Scientist: The site on Spore-associated protein A from Streptomyces includes a stretch of β-sheet where acidic side chains lie among small residues and tryptophans. How does a helical minibinder cover the greasy parts while accommodating the charges?

The target sequence is: MRPKALLVAAMTGAALAATSASASAAQNWQTVTSTPNMTCSAYKQHKVSNNVNFKVCIVVNSNLDAQAVLVVQNNAGVAVSIGGEVATNFGSNVDCASSTLNPGFTRGCYSPTVHVGSGQTLIADARLRLNGVDEWWSAS

The starting binder, 85 residues long, is: DRELEELLEMFREILEEAAEEGNLEKLREGLRIFREEVRRYMRKHGVSSRDMMPFRIALFALVVAFKGELSEEEIKIIEDAINDL

Here is the predicted structure of the unmutated complex.
């Protein structure tokens, strides 16, 4: 798939989106369960907090059903506000609900499960909004 | 979009040059120039970093295609640059 065609569709969608940025109900944050079929990026520290780290994971089971997860870990002593977004090159995309992440908690925002091809390159891009400030991270 | 296609080709050339030469300083300079061009495109068309997520995904796909030809350090430099767009 040529990246230009995908980007043009997204740009056209953005231009046609005289619609609001909020489409449907955003995905709620969930407890993260590590499994052998989950492959993650390294944790990245968010630029506005030394104690909030996040990563992006891709989950693919033996049936080639795949999804992405934006994982946030709050190691600070105070609660933080989180939100975000996950986009993929395999049609699995989600907006992540605004939520409070209490000290010591780790939570994940899961994109929809979709079927992928054997040997398909899987890429996830994520935006973490932490206390109103965005930062980007990815996995492949 | 012809402009975005040209930006993708510029990025591909940067990756090809890194793979052929292994010059980290030249790689960082090329990526800095690339970032300025992407930011210019975004200002010209009034688009945000969020609107550019499909473009960023296309860039990451190119990096995956080159992973066998790039060092771990080169890959990290390139991925950091994409994340900083």
């Amino acid at each position: 798939m040529r990246p230009k065609a995908l980007l043009v569709a997204a740009m056209t969608g953005a231009a046609l989106a005289a619609t609001s940025a909020s489409a449907s109900a955003a995905q709620n944050w969930q407890t993260v369960t590590s499994t052998p079929n989950m492959t993650c990026s390294a944790y990245k520290q968010h630029k506005v907090s030394n104690n909030v780290n996040f990563k992006v994971c891709i989950v693919v089971n033996s049936n080639l059903d795949a999804q992405a997860v934006l994982v946030v870990q709050n190691n600070a002593g105070v609660a933080v506000s989180i939100g975000g977004e996950v986009a993929t090159n395999f049609g699995s995309n989600v907006d992540c609900a605004s939520s409070t992440l209490n000290p010591g908690f780790t939570r994940g925002c899961y994109s929809p499960t979709v079927h992928v091809g054997s040997g398909q390159t899987l890429i996830a891009d994520a935006r973490l909004r932490l206390n109103g400030v965005d930062e980007w991270w990815s996995a492949s | 979009d012809r402009e975005l296609e040209e930006l993708l080709e510029m990025f591909r050339e940067i990756l090809e040059e890194a793979a052929e030469e292994g010059n980290l300083e030249k790689l960082r300079e090329g990526l800095r120039i690339f970032r300025e061009e992407v930011r210019r495109y975004m200002r010209k068309h009034g688009v945000s970093s969020r609107d550019m997520m499909p473009f960023r995904i296309a860039l990451f796909a190119l990096v995956v295609a080159f992973k066998g030809e790039l060092s771990e350090e080169e890959i990290k430099i390139i991925e950091d640059a994409i994340n900083d767009l």

Colleague: Every structure and outcome here is computed, with no binding measured experimentally. The starting model lays the binder's third helix across the sheet, with the fourth touching its edge. Each trial makes swaps in the best design so far, the template, and is compared with it.

Scientist: What happens with L4Y+L8V+F55N?

Colleague: It is predicted to bind far worse. Binder Leu4 only grazes target Met11, and binder Leu8 and Phe55 have no lasting target contact, yet the variant has no reliable docking position. The contacts don't explain this, though changing three hydrophobic residues might disturb the binder's own fold.

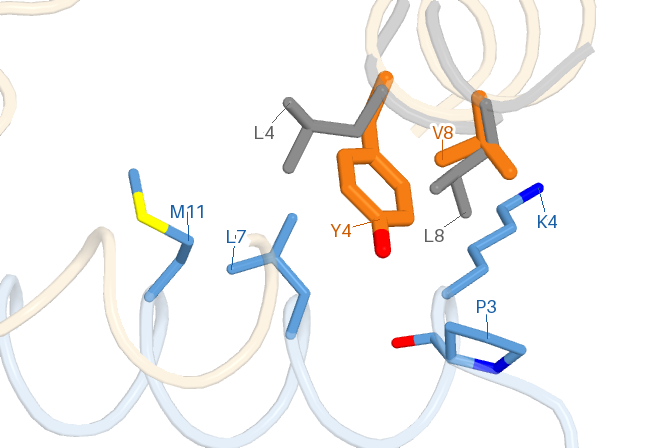
L4Y and L8V are overlaid on the earlier pose near target Lys4, Leu7 and Met11, with old side chains gray, new ones orange and target residues blue. Here and below, any dashes link polar atoms that lie close in one sampled model; some don't hold up in repeat predictions, and the text doesn't count them.

Scientist: And R50L?

Colleague: A large predicted loss. Binder Arg50 forms salt bridges with target Glu85 and Asp95, despite the like charge of target Arg127 nearby. With leucine, no convincing complex emerges, probably because it cannot pair with either acid.

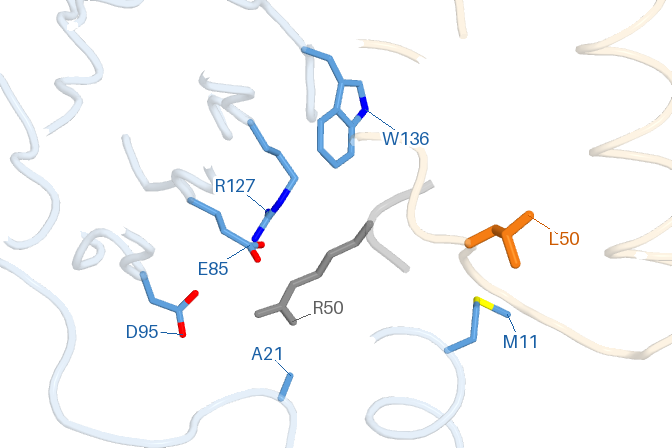
R50L is overlaid on the earlier pose beside target Glu85, Asp95 and Arg127.

Scientist: What about I57A, further along that helix?

Colleague: The calculation strongly disfavors it. Binder Ile57 rests against target Ala87, Thr88, Asn89, Ile123 and Asp125. Alanine's lone methyl group would presumably leave that central patch uncovered, and the binder's placement becomes uncertain.

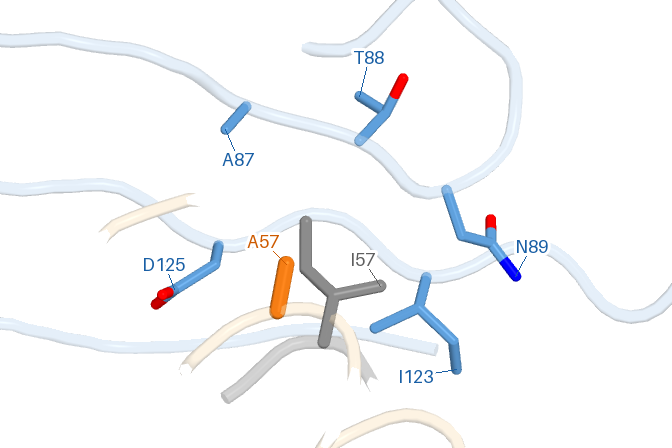
I57A is shown with target Ala87, Thr88, Asn89, Ile123 and Asp125.

Scientist: How does S49F fare?

Colleague: It is expected to be a much weaker binder. Binder Ser49 touches target Trp136, but phenylalanine yields no dependable model of the complex. Aromatic rings can stack well, yet this one may be too bulky for the space.

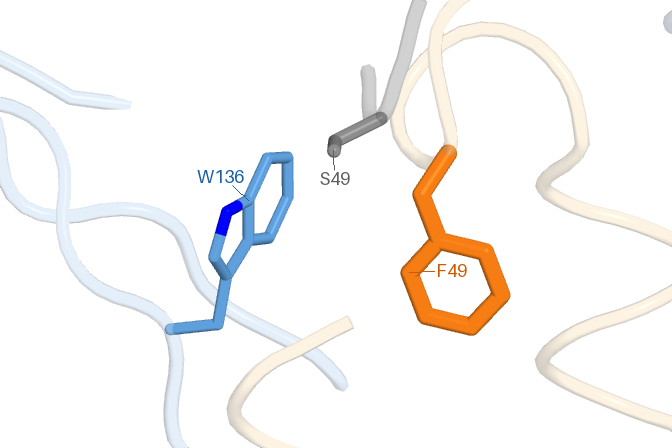
S49F is overlaid on the earlier pose next to target Trp136.

Scientist: What does R2L+N83Q do?

Colleague: It is predicted to bind worse. Binder position 2 has no steady contact either way, and binder Gln83 leans on target Trp137 as Asn83 does. The binder shifts position, but the contacts single out neither swap.

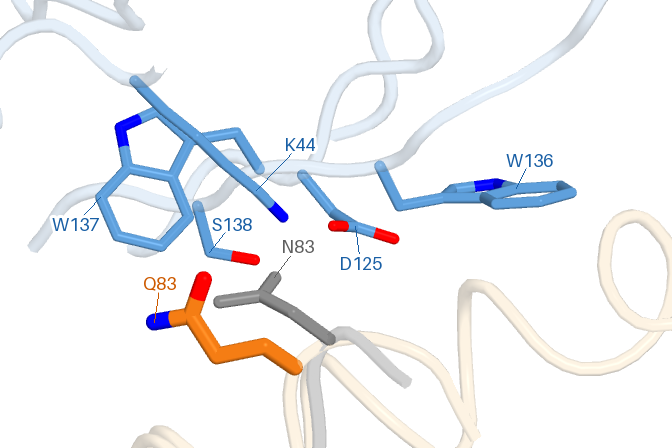
N83Q is shown near target Trp136, Trp137 and Ser138.

Scientist: Suppose we take R50E+R56K.

Colleague: That is predicted to destabilize the complex greatly, leaving no trustworthy pose. Glutamate at binder position 50 would face the two acids that arginine pairs with, so repulsion is plausible. Binder Arg56 also has a job, forming a salt bridge with target Asp125 and lying against Trp136, so either swap could contribute.

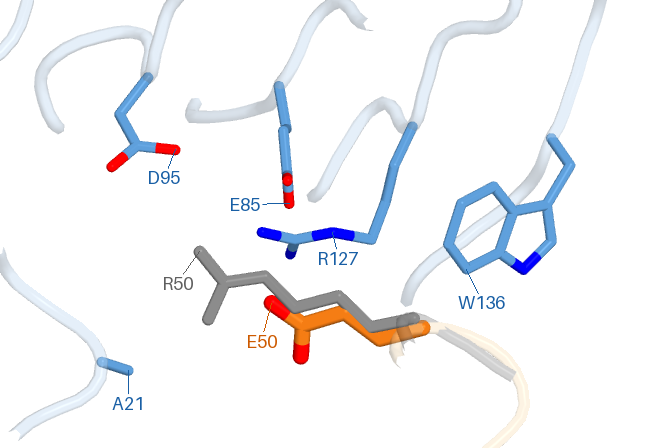
R50E is overlaid on the earlier pose among target Glu85, Asp95 and Arg127.

Scientist: And D80F+N83M, on the fourth helix?

Colleague: The predicted loss is large. Binder Asp80 brushes target Trp137 and binder Asn83 sits against it. Offering that ring two hydrophobic partners gives no settled arrangement, for reasons the contacts don't reveal.

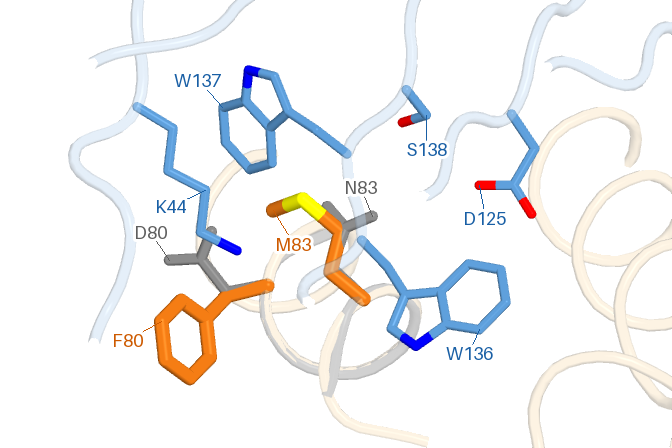
D80F and N83M are overlaid on the earlier pose near target Trp137 and Ser138.

Scientist: What comes of D51E+R56W?

Colleague: It is predicted to bind much worse, and its docking is unresolved. Binder Asp51 has no regular target partner, whereas tryptophan at binder position 56 cannot keep the salt bridge to target Asp125. That lost charge is the likelier cause, though the pair cannot prove it.

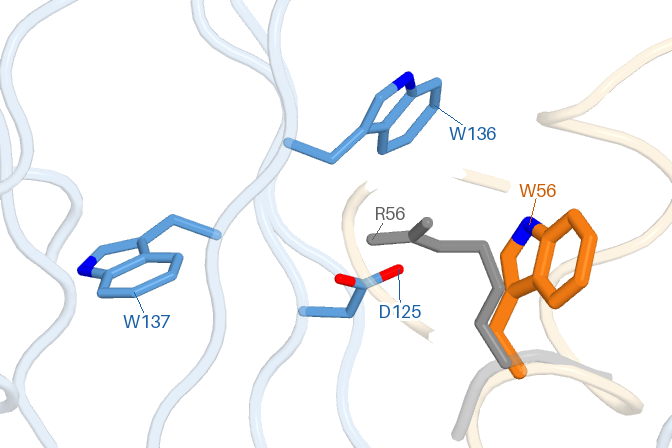
R56W is overlaid on the earlier pose by target Asp125 and Trp136.

Scientist: How about R56K+V64L?

Colleague: It is heavily disfavored by the calculation, with no reliable pose. Lysine keeps the charge of binder Arg56 but lacks its flat guanidinium group, which may suit target Asp125 and Trp136 at once. Binder Val64, which touches target Thr121, also grows, so the cause is uncertain.

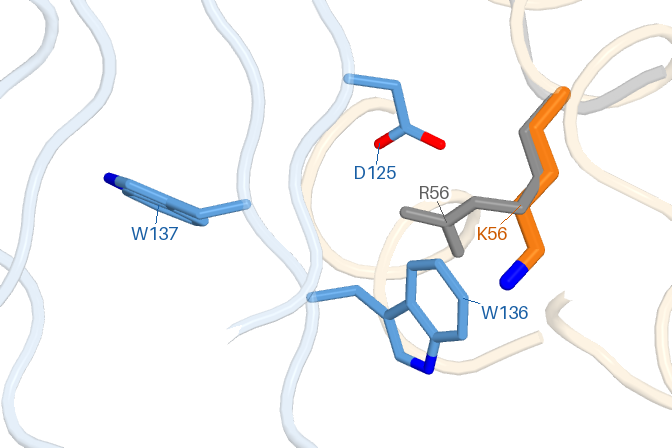
R56K is overlaid on the earlier pose by target Asp125 and Trp136.

Scientist: What does R12E do on the first helix?

Colleague: It is predicted to bind better. Binder Arg12 has no steady contact, while Glu12 touches target Ala5 and hydrogen bonds to its backbone. A carboxylate can accept a backbone hydrogen bond, and may also suit this basic stretch of the target better than arginine. R12E enters the template.

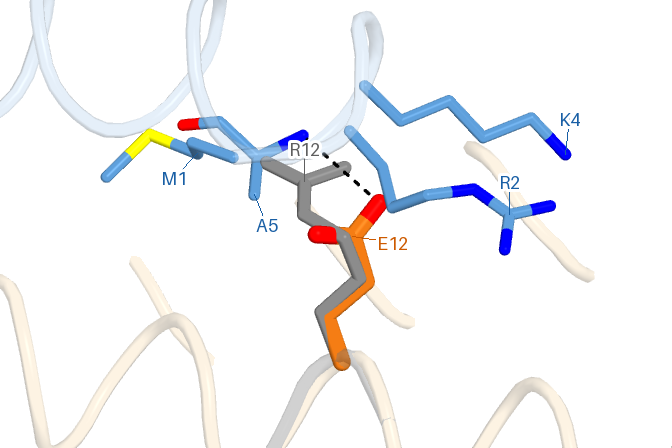
R12E is shown near target Arg2, Lys4 and Ala5, with the old binder laid onto the new pose.

Scientist: And E69Q on that template?

Colleague: Predicted binding is about the same. Binder Glu69 has no lasting partner and Gln69 only skims target Lys4, while binder Leu4 loses contact with target Leu16. The swap is not kept.

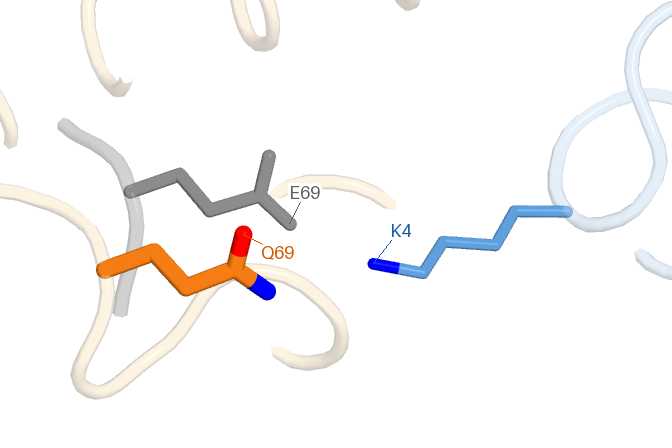
E69Q is shown with target Lys4.

Scientist: What about F66L?

Colleague: It is expected to be a weaker binder. Binder Phe66 grazes target Lys4, whereas Leu66 settles against target Arg2. The pose moves, and binder Leu4 loses target Leu16. Perhaps the ring helps support the binder's shape, so the new contact is poor compensation.

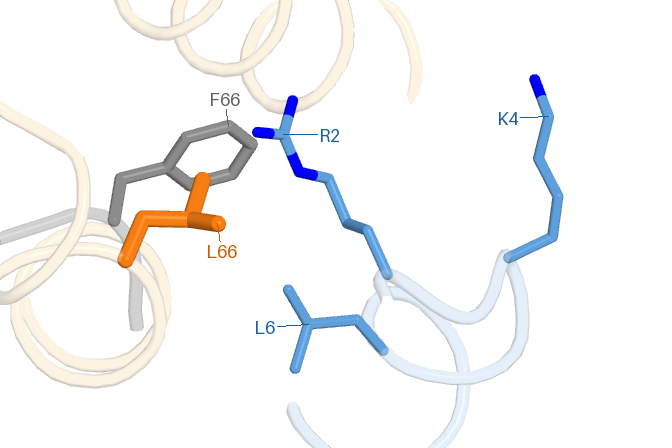
F66L is shown with target Arg2, Lys4 and Leu6.

Scientist: How does E16A+F55M+R56K turn out?

Colleague: It is predicted to bind far worse, with no credible placement. In the template, binder Glu16 touches target Arg2, binder Phe55 brushes target Leu16, and binder Arg56 meets target Asp125 and Trp136. Another loss involving R56K casts suspicion on it, without isolating it.

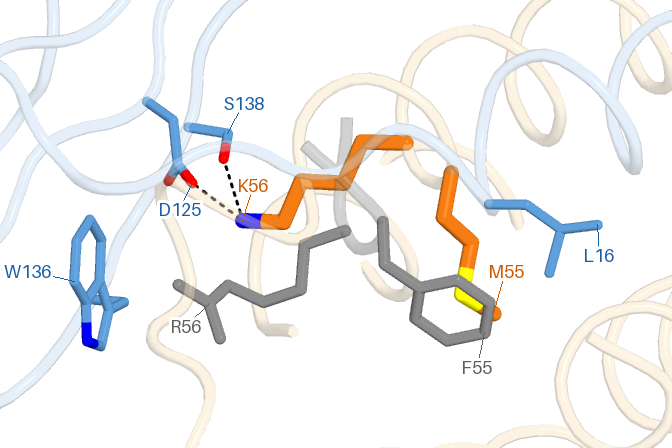
R56K and F55M are shown with target Leu16, Asp125 and Trp136.

Scientist: And P54K+N83H?

Colleague: A predicted gain, and both join the template. Binder Pro54 contacts target Ala15 and Leu16, and Lys54 retains Leu16. Binder His83 keeps target Trp137 and adds a hydrogen bond to Ser138. Removing proline may steady the helix, and histidine offers both a ring and polar nitrogens, but neither swap can claim the credit alone.

The pose shifts too. Binder Glu13 gains a salt bridge with target Arg2, and binder Ser49 trades target Trp136 for a hydrogen bond to Glu85. Binder Arg50 loses its packing against target Glu85 but also escapes the like charge of Arg127.

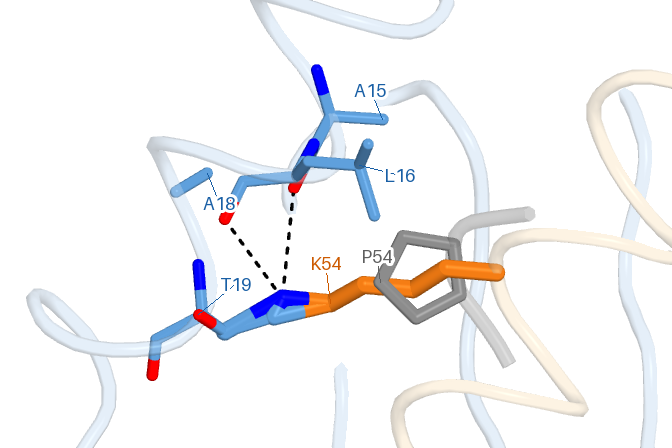
P54K is shown with target Ala15, Leu16, Ala18 and Thr19.

Scientist: What does E69Q do in this setting?

Colleague: The calculation is essentially indifferent. Binder Glu69 now has a salt bridge with target Lys4, and Gln69 gives it up, so that pairing seems to contribute little. The template stays.

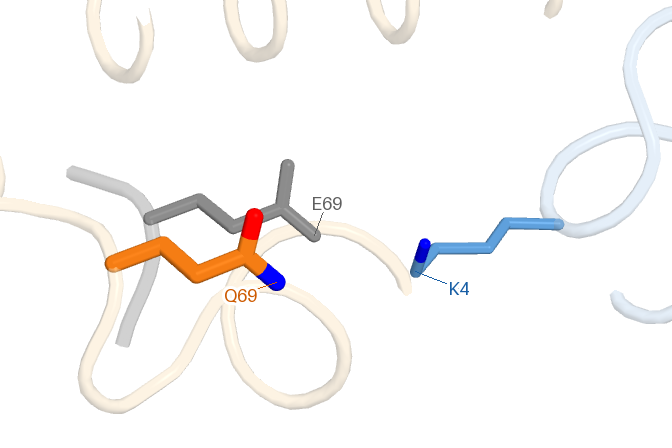
E69Q is shown beside target Lys4.

Scientist: And F60L+A61E+E69Q together?

Colleague: They are predicted to stabilize the complex, and all are carried forward. Binder Phe60 touches target Ile123 and Ser138, while Leu60 keeps only Ile123. Binder Ala61 contacts target Val8, whereas Glu61 hydrogen bonds to target Asn89 and lies against Ile123, using both its polar tip and its carbon stem. Binder Gln69 again drops target Lys4.

As the pose adjusts, binder Arg50 regains packing against target Glu85, and binder Glu12 and Glu13 lose packing near the target's N-terminus. Since E69Q alone is neutral, the gain probably comes from one or both of the other swaps.

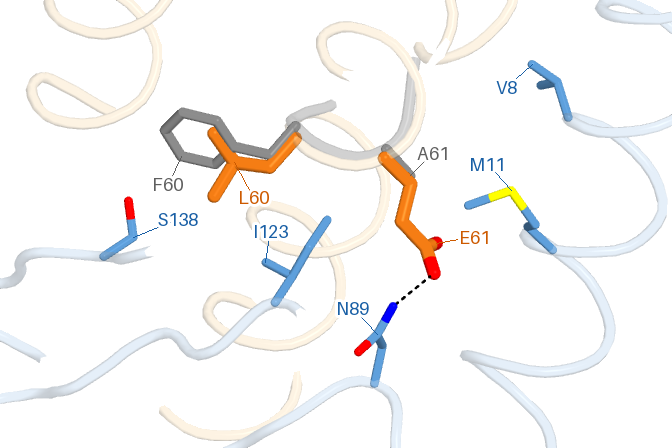
A61E and F60L are shown with target Val8, Asn89, Ile123 and Ser138.

Scientist: What about E16Q?

Colleague: Predicted binding hardly changes. Binder Glu16 has no steady contact in this template, and Gln16 merely brushes target Met1, so the charge appears dispensable. The swap is left out.

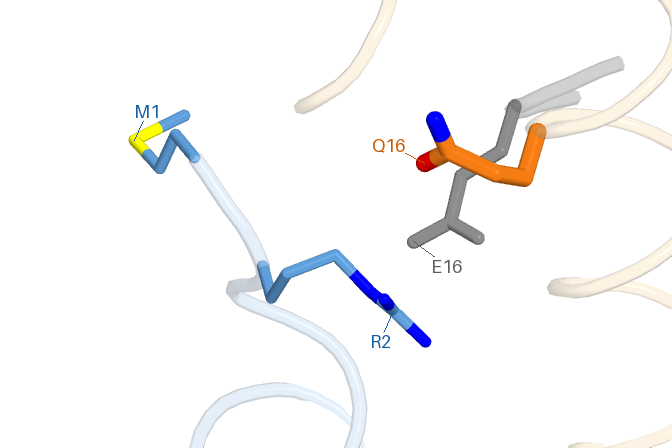
E16Q is shown near target Met1 and Arg2.

Scientist: And S49T+D51N+V64L?

Colleague: It is expected to bind about as well as the template, which stays. Binder Ser49 hydrogen bonds to target Glu85 and Arg127, while Thr49 simply rests against Arg127. Binder Asn51 grazes target Leu16, Ala18 and Thr19, where Asp51 has no steady contact. Binder position 64 exchanges target Thr121 for Ile123, and binder Met53 loses target Trp136. These small changes may cancel. Tolerating V64L here also points toward R56K in their earlier pairing, although the template differs.

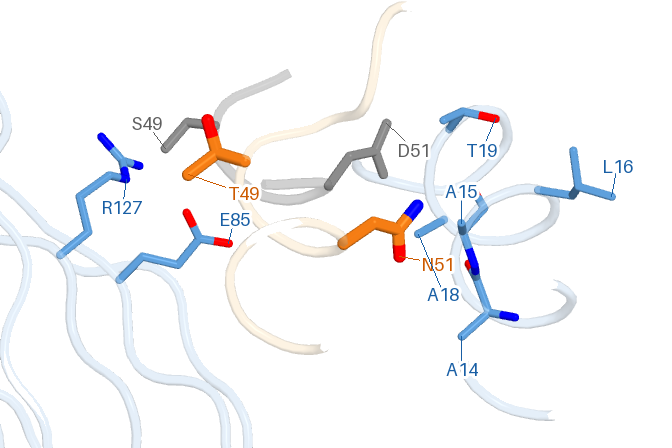
S49T and D51N are shown with target Leu16, Ala18, Thr19, Glu85 and Arg127.

Scientist: Which design is best overall?

Colleague: The one carrying R12E+P54K+F60L+A61E+E69Q+N83H. It is predicted to bind far better than the start, with a confidently modelled interface.

Its sequence is: DRELEELLEMFEEILEEAAEEGNLEKLREGLRIFREEVRRYMRKHGVSSRDMMKFRIALLELVVAFKGQLSEEEIKIIEDAIHDL

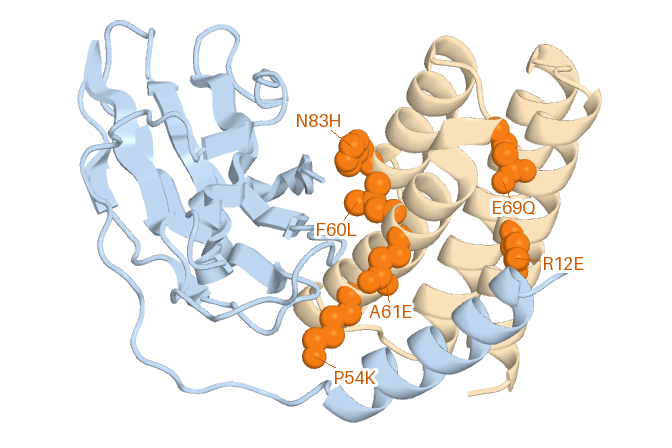
The final complex is shown with the target pale blue, the binder pale orange and the side chains that differ from the start as orange spheres.

Scientist: So what does this target want from a binder?

Colleague: The predictions favor a helix with a hydrophobic center and well-placed charges around it. Binder Ile57 covers the patch around target Ala87 and Ile123, and binder Met53, never swapped, stretches from target Glu85 to Trp136. Binder Leu60 and Val64 extend the cover to target Ile123 and Thr121. Arginine is favored at binder position 50, facing target Glu85 and Asp95, and probably at 56, facing Asp125 and Trp136.

Around the rim, the favored design uses hydrogen bonds: binder Ser49 to target Glu85 and Arg127, binder Lys54 to the backbone of target Ala18, binder Glu61 to target Asn89, and binder His83 to target Ser138, beside Trp137. Glutamate is preferred over arginine at binder position 12, although its contacts do not persist.

The calculations argue against shrinking binder Ile57, replacing either interface arginine, putting a bulky ring at binder position 49, or assuming that hydrophobic residues with little target contact, such as binder Phe66, are free to change.